# Nanobody replacements against an archaeal cytidyltransferase-like protein

The nanobody covers a helix, neighbouring strands and loops near the N-terminus of a cytidyltransferase-like domain-containing protein from a Candidatus Pacearchaeota archaeon. This surface mixes hydrophobic, polar and charged side chains.

Target sequence: MLNSGINEIVGFTNGCFDVLHVGHLKLFQFIKENCDILIVGIDSDRRVKELKGDNRPVNCEKDRALMLESLVSVDRVYIFDSEDALTTLVKNVNPDLMVVGADYKDKRVIGSEHAKKLIFFEKINGYSTTKIMESASGG

Starting nanobody: QVQLVESGGGLVQAGGSLRLSCAASGITSTIARMAWYRQDPGKQRALVARIFPIGIASYDDSVKGRFTISRDNAKNTVHLQMNSLKPEDTAVYYCNARVTLSGRTYWGQGTQVTVSS

Backbone model:
């Protein structure tokens, strides 16, 4: 007779996730296929401006969070304002699986020391927030 | 159509080992989680072990350290290595697979495992 339950497998990823595109959706689908619960951390508006400039984000953090929480693959969204806050978030989540873009393969991945497994995900060429913004503004 | 075929069940003495195998065919999309369930007479199926495509696995506490789940993504197969078997491990074991995109799950027909004391 089985006596105990099976622990939930928690997946984590973080990013700006400003103007959503198919590349984001494929990332979330990949993670969710490998976990029970997908938690996503997003950069605050202030942090995005520091990282990407004053004309970003296009969507404020509350709207970005709402859009992500509306996706079938995403279970919970948290906002972080600094590297220390992101590290604390990953520590508190204690994910079984953390996934980041493959462009971070040779770079420090903030908070990854608190994840059981780190995976690098290959971007799908042709999708980016920058390209979407360029198309909408240039006509 | 997706079909799951189990094999490897049978009669074994307590303390012995069995290896269950399950092969999936008719797949048109990627198989996500694969799992083994068991059913005791008069009870609902209970999850024994599961494994995700990247190899993350989890187990019911009663089988940790004795059972090992593994998968071969290229062949769409999942295995359950059952060591140190006990009479209470006697059950029908079912393979289960969830496909990507639709989230639809599929069941095998089950394989009997009987552990004699």
């Amino acid at each position: 007779m089985l006596n105990s339950g099976i622990n939930e497998i928690v997946g984590f990823t973080n990013g700006c996730f400003d103007v959503l595109h198919v590349g984001h959706l494929k990332l979330f689908q990949f993670i969710k296929e490998n976990c029970d619960i997908l938690i996503v951390g997003i950069d605050s508006d202030r942090r995005v401006k520091e990282l990407k400039g004053d004309n970003r984000p296009v969507n404020c953090e509350k709207d970005r969070a709402l859009m992500l929480e509306s996706l079938v693959s995403v279970d919970r969204v948290y906002i972080f304002d600094s590297e220390d806050a992101l590290t604390t978030l990953v520590k508190n989540v204690n994910p079984d699986l953390m996934v980041v873009g493959a462009d971070y393969k040779d770079k420090r991945v903030i908070g990854s020391e608190h994840a059981k497994k780190l995976i690098f995900f290959e971007k799908i060429n042709g999708y980016s927030t920058t390209k979407i913004m360029e198309s909408a503004s240039g006509g | 159509q997706v079909q799951l075929v189990e094999s490897g069940g049978g009669l074994v003495q307590a303390g012995g080992s069995l290896r269950l195998s399950c092969a999936a065919s008719g797949i048109t999309s990627t198989i996500a989680r694969m799992a083994w369930y068991r059913q005791d007479p008069g009870k609902q199926r209970a999850l024994v072990a599961r494994i995700f495509p990247i190899g993350i696995a989890s187990y019911d506490d009663s089988v940790k350290g004795r059972f090992t789940i593994s998968r071969d993504n290229a062949k769409n197969t999942v295995h359950l290595q059952m060591n140190s078997l006990k009479p209470e491990d006697t059950a029908v074991y079912y393979c289960n697979a969830r496909v990507t995109l639709s989230g639809r799950t599929y069941w095998g027909q089950g394989t009997q495992v009987t552990v004699s004391s």

Structures and outcomes here are model predictions, and experiments might show something different. Numbering is sequential along each chain, without an antibody scheme. Each mutant is built on and compared with the reference, the best design so far. All replacements are in the binder.

## F52->M and I54->W

Problem: In CDR2, F52 rests on target I9, N34 and C35, while I54 touches target F30, N34, L97, K117 and I119. What do methionine and tryptophan do here?

Solution: The predicted effect is strongly negative, and no reliable pose emerges. Losing the flat ring or crowding position 54 could be responsible.

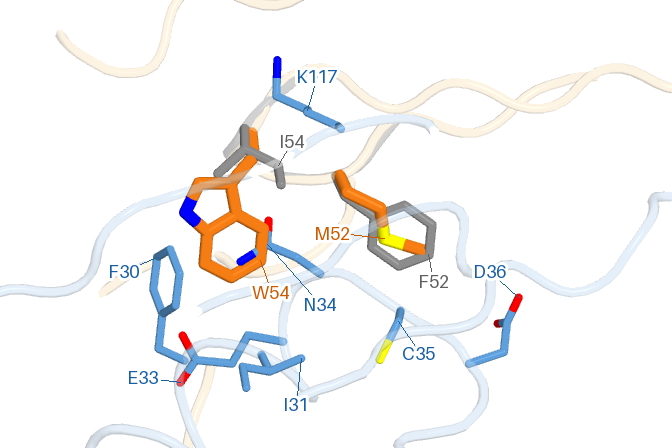
I54->W and F52->M, overlaid on the earlier pose near target F30, N34 and K117, with old side chains gray, new ones orange and target residues blue. Each close-up shows one of several predicted models, with close polar atoms joined by dashes; the text counts only contacts that most of the models share.

## I54->V and T100->K

Problem: I54 sits against the target's hydrophobic patch, and CDR3's T100 touches target E33. What follows from shortening one and charging the other?

Solution: The pair is predicted to strengthen binding and becomes the reference. V54 keeps target F30, I119 and its backbone hydrogen bond to N34, while binder I56 picks up L97. K100 forms a salt bridge with target E33, a plausible but unseparated contribution.

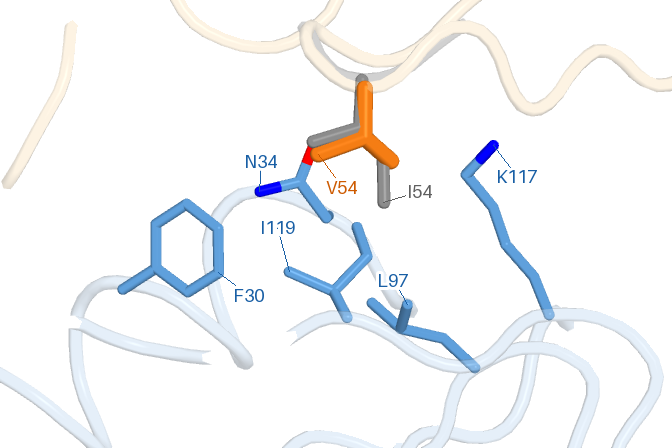
I54->V beside target F30, N34 and I119.

## R33->N, F52->L and I56->T

Problem: CDR1's R33 grazes target E33, F52 covers target I9, N34 and C35, and CDR2's I56 contacts target I9, L97 and K117. How do smaller residues fare?

Solution: Predicted binding weakens sharply, leaving no trustworthy pose. Reduced hydrophobic coverage is one possible cause.

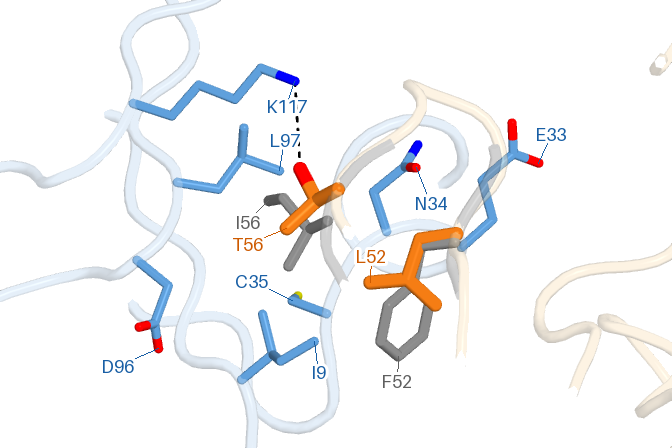
F52->L and I56->T near target I9, N34 and L97.

## R50->Y and Y59->V

Problem: In CDR2, R50 forms a salt bridge with target D36 and hydrogen-bonds to N7's backbone; Y59 brushes target I6. Does the charge matter?

Solution: The predicted effect is neutral, so the reference stays. Y50 hydrogen-bonds to both partners and lies against target I6 and I9, perhaps compensating for the salt bridge. V59 remains peripheral.

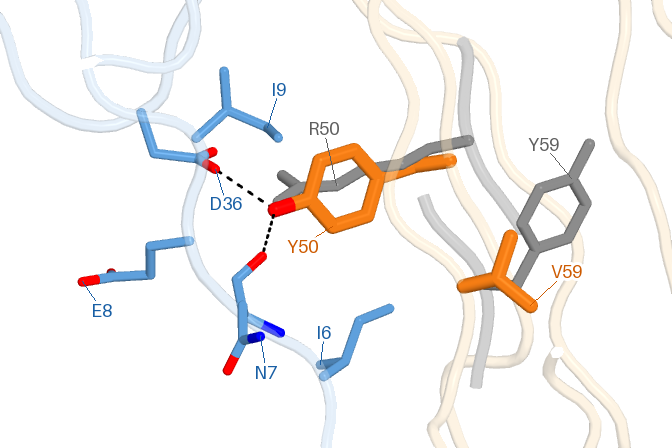
R50->Y and Y59->V near target I6, N7 and D36.

## P53->A and I56->L

Problem: CDR2's P53 leans on target N34, and I56 on target I9, L97 and K117. What happens with alanine and leucine?

Solution: Predicted binding is essentially unchanged, and neither is kept. A53 makes a backbone hydrogen bond to target N34, and L56 trades I9 for D96. Binder K100 loses target E33, so gains and losses may cancel.

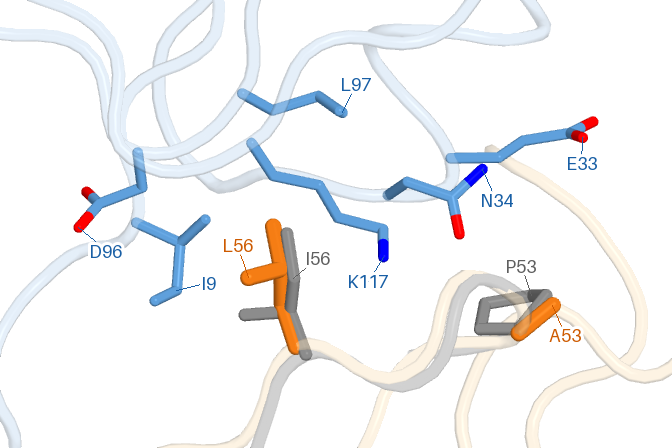
I56->L and P53->A near target N34, D96 and L97.

## F52->Q and I56->L

Problem: F52 and I56 share target I9. What if the ring becomes an amide while leucine takes position 56?

Solution: This mutant is predicted to weaken binding greatly. Q52 retains target I9 and N34 but loses C35. L56 makes the same contacts as in the preceding neutral mutant, so suspicion falls on polar glutamine.

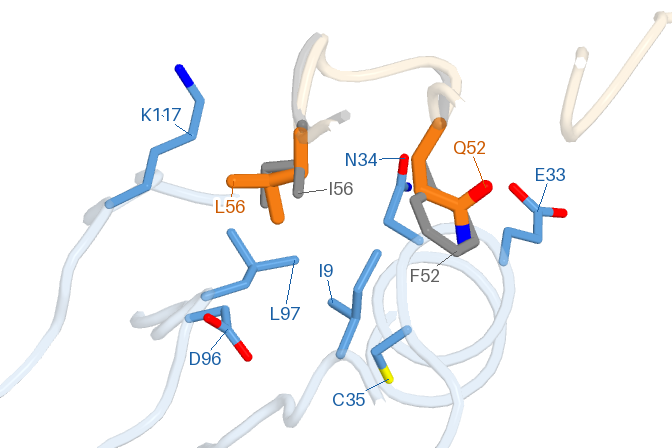
I56->L and F52->Q near target I9, C35 and L97.

## R50->T and F52->N

Problem: R50 reaches target N7 and D36, beside F52 on target I9, N34 and C35. Can short polar residues serve?

Solution: The predicted effect is heavily negative, with no dependable pose. Threonine probably lacks the reach of arginine or tyrosine, and asparagine offers little hydrophobic surface.

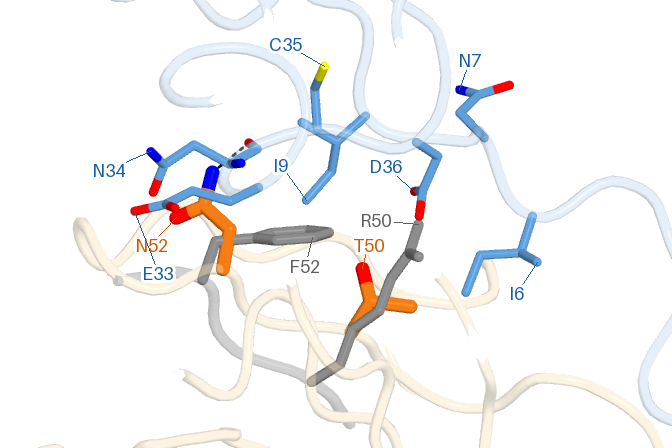
F52->N and R50->T near target N7, I9 and D36.

## P53->R and I56->L

Problem: P53 touches target N34, while I56 spans target I9, L97 and K117. How does arginine pair with leucine?

Solution: The prediction hardly moves, and the reference stands. Like alanine, R53 bonds to target N34 through its backbone, suggesting that the side chain matters little. Binder K100 loses its salt bridge, while L101 gains target K32.

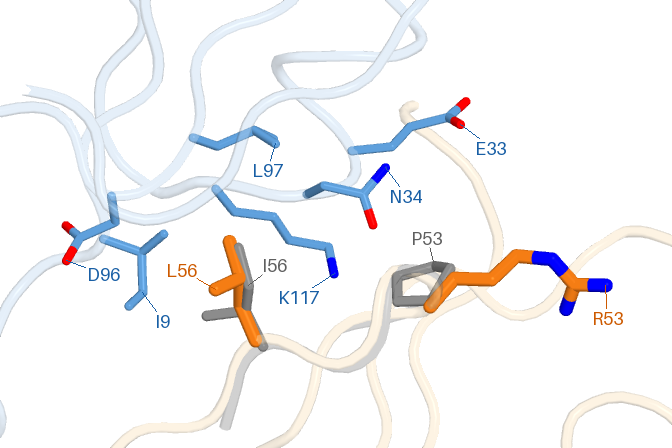
I56->L and P53->R near target N34, L97 and K117.

## F52->L, I56->V and Y59->W

Problem: F52 and I56 cover target I9 and its surroundings; Y59 hardly reaches target I6. What does redistributing their bulk do?

Solution: A large loss of binding is predicted, and the pose is uncertain. Shrinking both residues over target I9 may loosen the fit, though tryptophan could contribute.

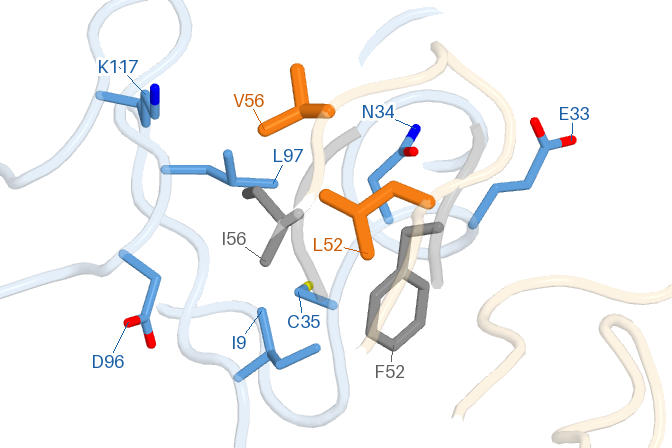
F52->L and I56->V near target I9, N34 and L97.

## I56->H and K100->Y

Problem: I56 contacts target I9, L97 and K117, and K100 pairs with target E33. Do polar rings suit these sites?

Solution: Together they are predicted to weaken binding severely. H56 keeps only target I9. Y100 touches target Q29, K32 and E33 and hydrogen-bonds to S73, apparently without offsetting the lost packing and salt bridge.

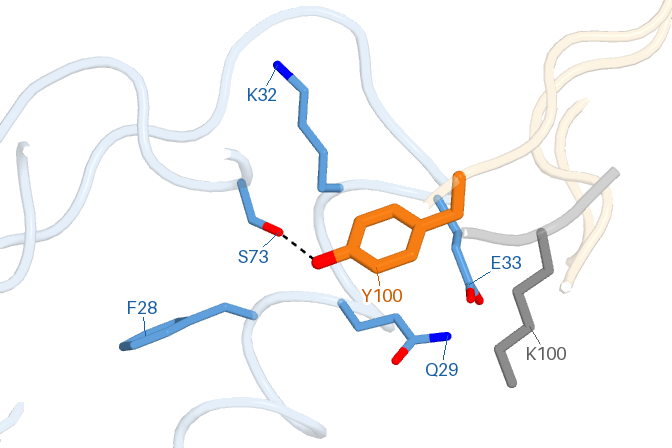
K100->Y beside target Q29, K32, E33 and S73.

## F52->W, V54->T and K100->E

Problem: F52 adjoins target N34, V54 meets target F30 and I119, and K100 faces target E33. What about a larger ring, a hydroxyl and a reversed charge?

Solution: The predicted effect is very negative, and no convincing pose appears. Crowding, polarity on a hydrophobic patch and repulsion from target E33 are all candidates.

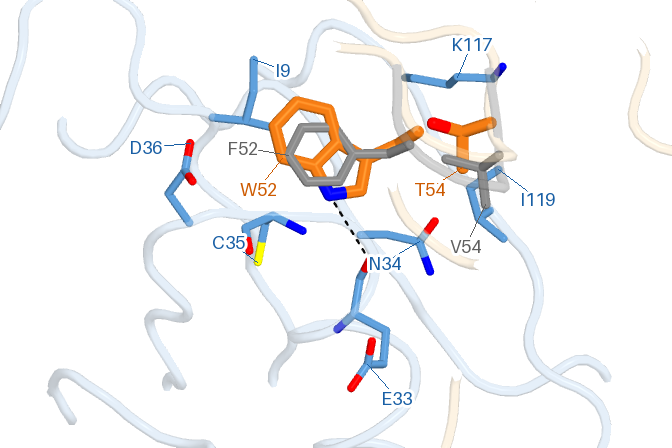
F52->W and V54->T near target I9, N34 and I119.

## I31->S and V99->H

Problem: Neither CDR1's I31 nor CDR3's V99 steadily touches the target. Does making them polar matter?

Solution: The predicted effect is positive, and both enter the reference. H99 only skims target E33, but binder S58 gains target I9. K100 exchanges its salt bridge for packing on target K32 and a backbone hydrogen bond to E33. The loops may settle differently.

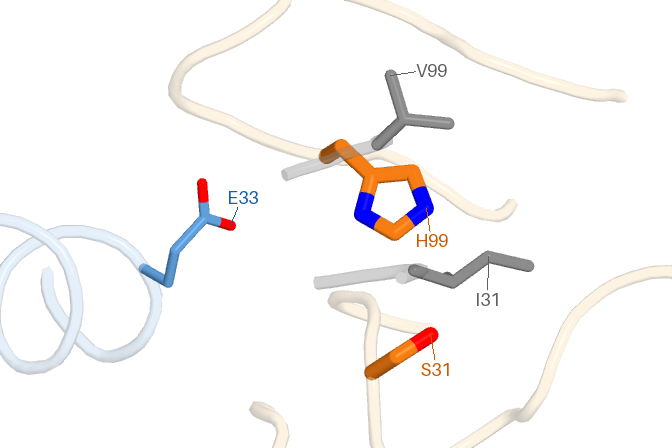
V99->H and I31->S, with target E33.

## F52->N and P53->Q

Problem: F52 and P53 both press on target N34. Can two amides take over?

Solution: Predicted binding drops steeply. Both hydrogen-bond to target N34, but N52 loses I9 and C35, and binder V54 moves its backbone bond from N34 to K117. Polar bonds seem a poor substitute for the ring's packing.

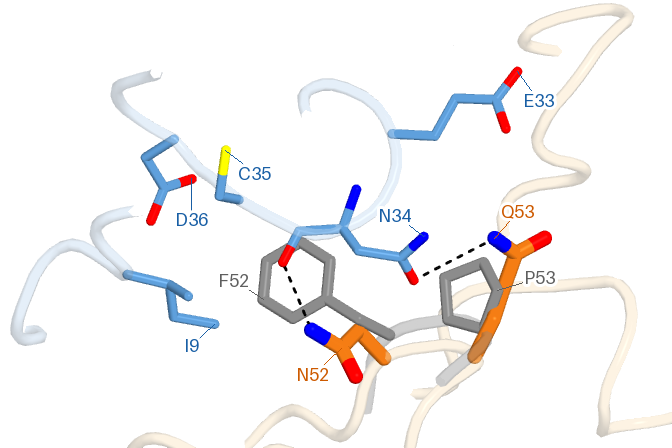
F52->N and P53->Q near target I9, N34 and C35.

## F52->S and Y59->F

Problem: F52 covers target I9, N34 and C35, while Y59 grazes target G5 and I6. What do serine and phenylalanine bring?

Solution: They are predicted to weaken binding substantially. S52 hydrogen-bonds to target N34 but leaves I9 and C35. F59 stays marginal, making the missing ring at 52 the likelier cause.

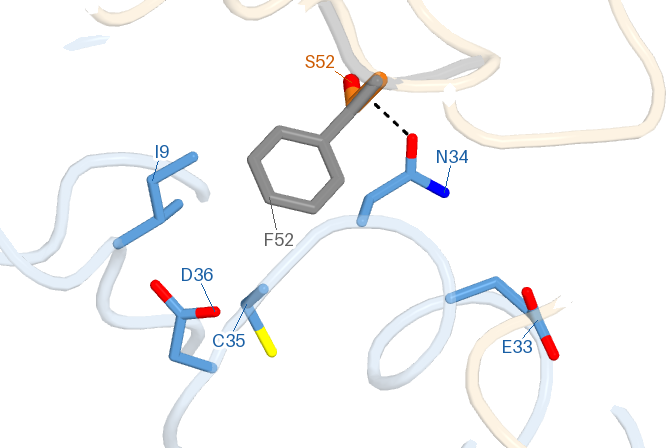
F52->S beside target I9, N34 and C35.

## A32->F, A57->I and R104->L

Problem: A32, A57 and R104, one in each CDR, have no steady target contact in the reference. What do hydrophobic replacements do?

Solution: The trio is predicted to strengthen binding and is carried forward. None gains a lasting contact, so any reason is probably indirect. H99 now packs against target E33, and K100 hydrogen-bonds to target C35's backbone, despite lying near positively charged K32.

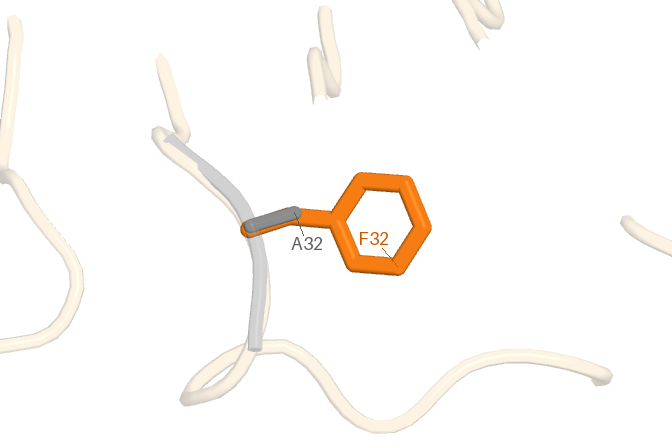
A32->F, with no target residue close enough to draw.

## V54->L and K100->W

Problem: V54 touches target F30, N34 and I119; K100 hydrogen-bonds to the backbone of target K32 and C35. Is there room for more bulk?

Solution: The predicted effect is negative. L54 loses target I119, and binder I56 loses K117. W100 spreads over target Q29, K32, E33, V72 and S73 but gives up lysine's hydrogen bonds, which may matter more than added surface.

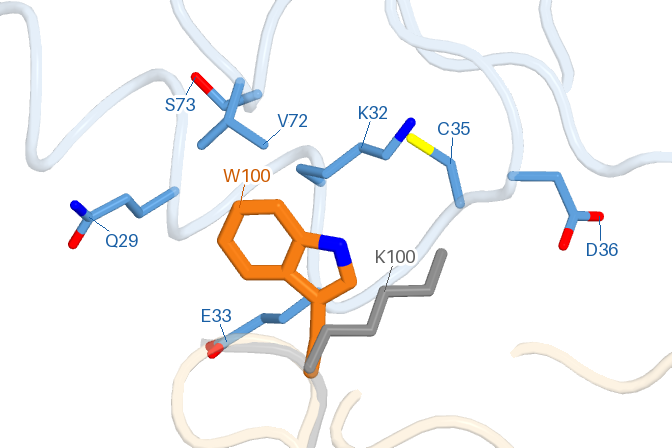
K100->W near target K32, E33, V72 and S73.

## F52->L, H99->A and K100->V

Problem: F52 now rests on target I9 and N34, H99 on target E33, and K100 against target K32. What does trimming all three do?

Solution: It is predicted to weaken binding. L52 keeps both partners, but A99 scarcely reaches target E33, and V100 retains only the backbone bond to it. Binder R33 gains hydrogen bonds while R50 loses target N7. Thinner CDR3 contact may explain the decline.

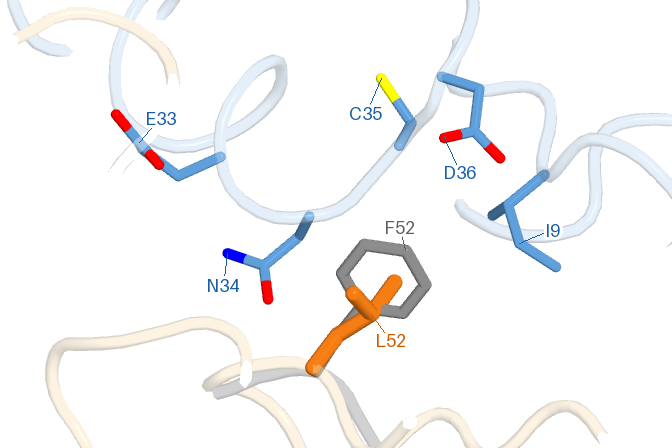
F52->L beside target I9 and N34.

## What this target wants

The best design carries I31->S, A32->F, I54->V, A57->I, V99->H, T100->K and R104->L. It is predicted to bind far better than the start, with a confidently modelled interface.

Final nanobody: QVQLVESGGGLVQAGGSLRLSCAASGITSTSFRMAWYRQDPGKQRALVARIFPVGIISYDDSVKGRFTISRDNAKNTVHLQMNSLKPEDTAVYYCNARHKLSGLTYWGQGTQVTVSS

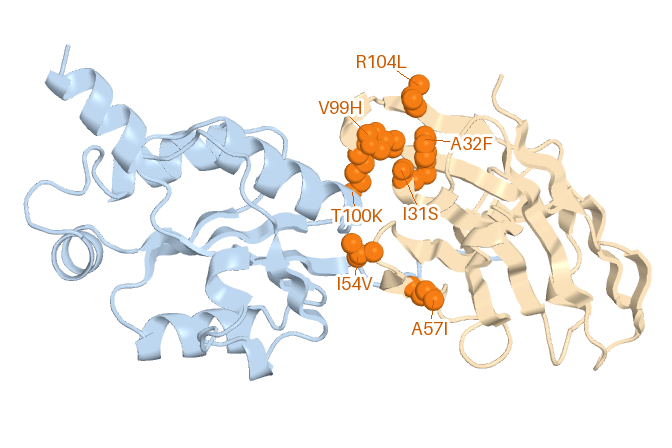
The final complex, with the target pale blue, the binder pale orange and side chains differing from the start as orange spheres.

The predictions favor a hydrophobic CDR2 centred on F52, over target I9 and N34. Every mutant replacing this phenylalanine fares worse, although each carries other replacements. Binder position 54 suits valine or isoleucine against target F30 and I119, and 56 suits isoleucine or leucine against target L97 and K117. Position 50 appears to need a long hydrogen-bond donor, arginine or tyrosine, for target N7 and D36, whereas 53 is permissive.

In CDR3, the predictions favor H99 against target E33 and K100 bonding to the backbone near the helix end. Binder R38, A46, L47 and D60 complete the interface along target L2 to I6. They argue against polar residues at 52, 54 and 56, extra bulk at 54, and aromatic or acidic residues at 100.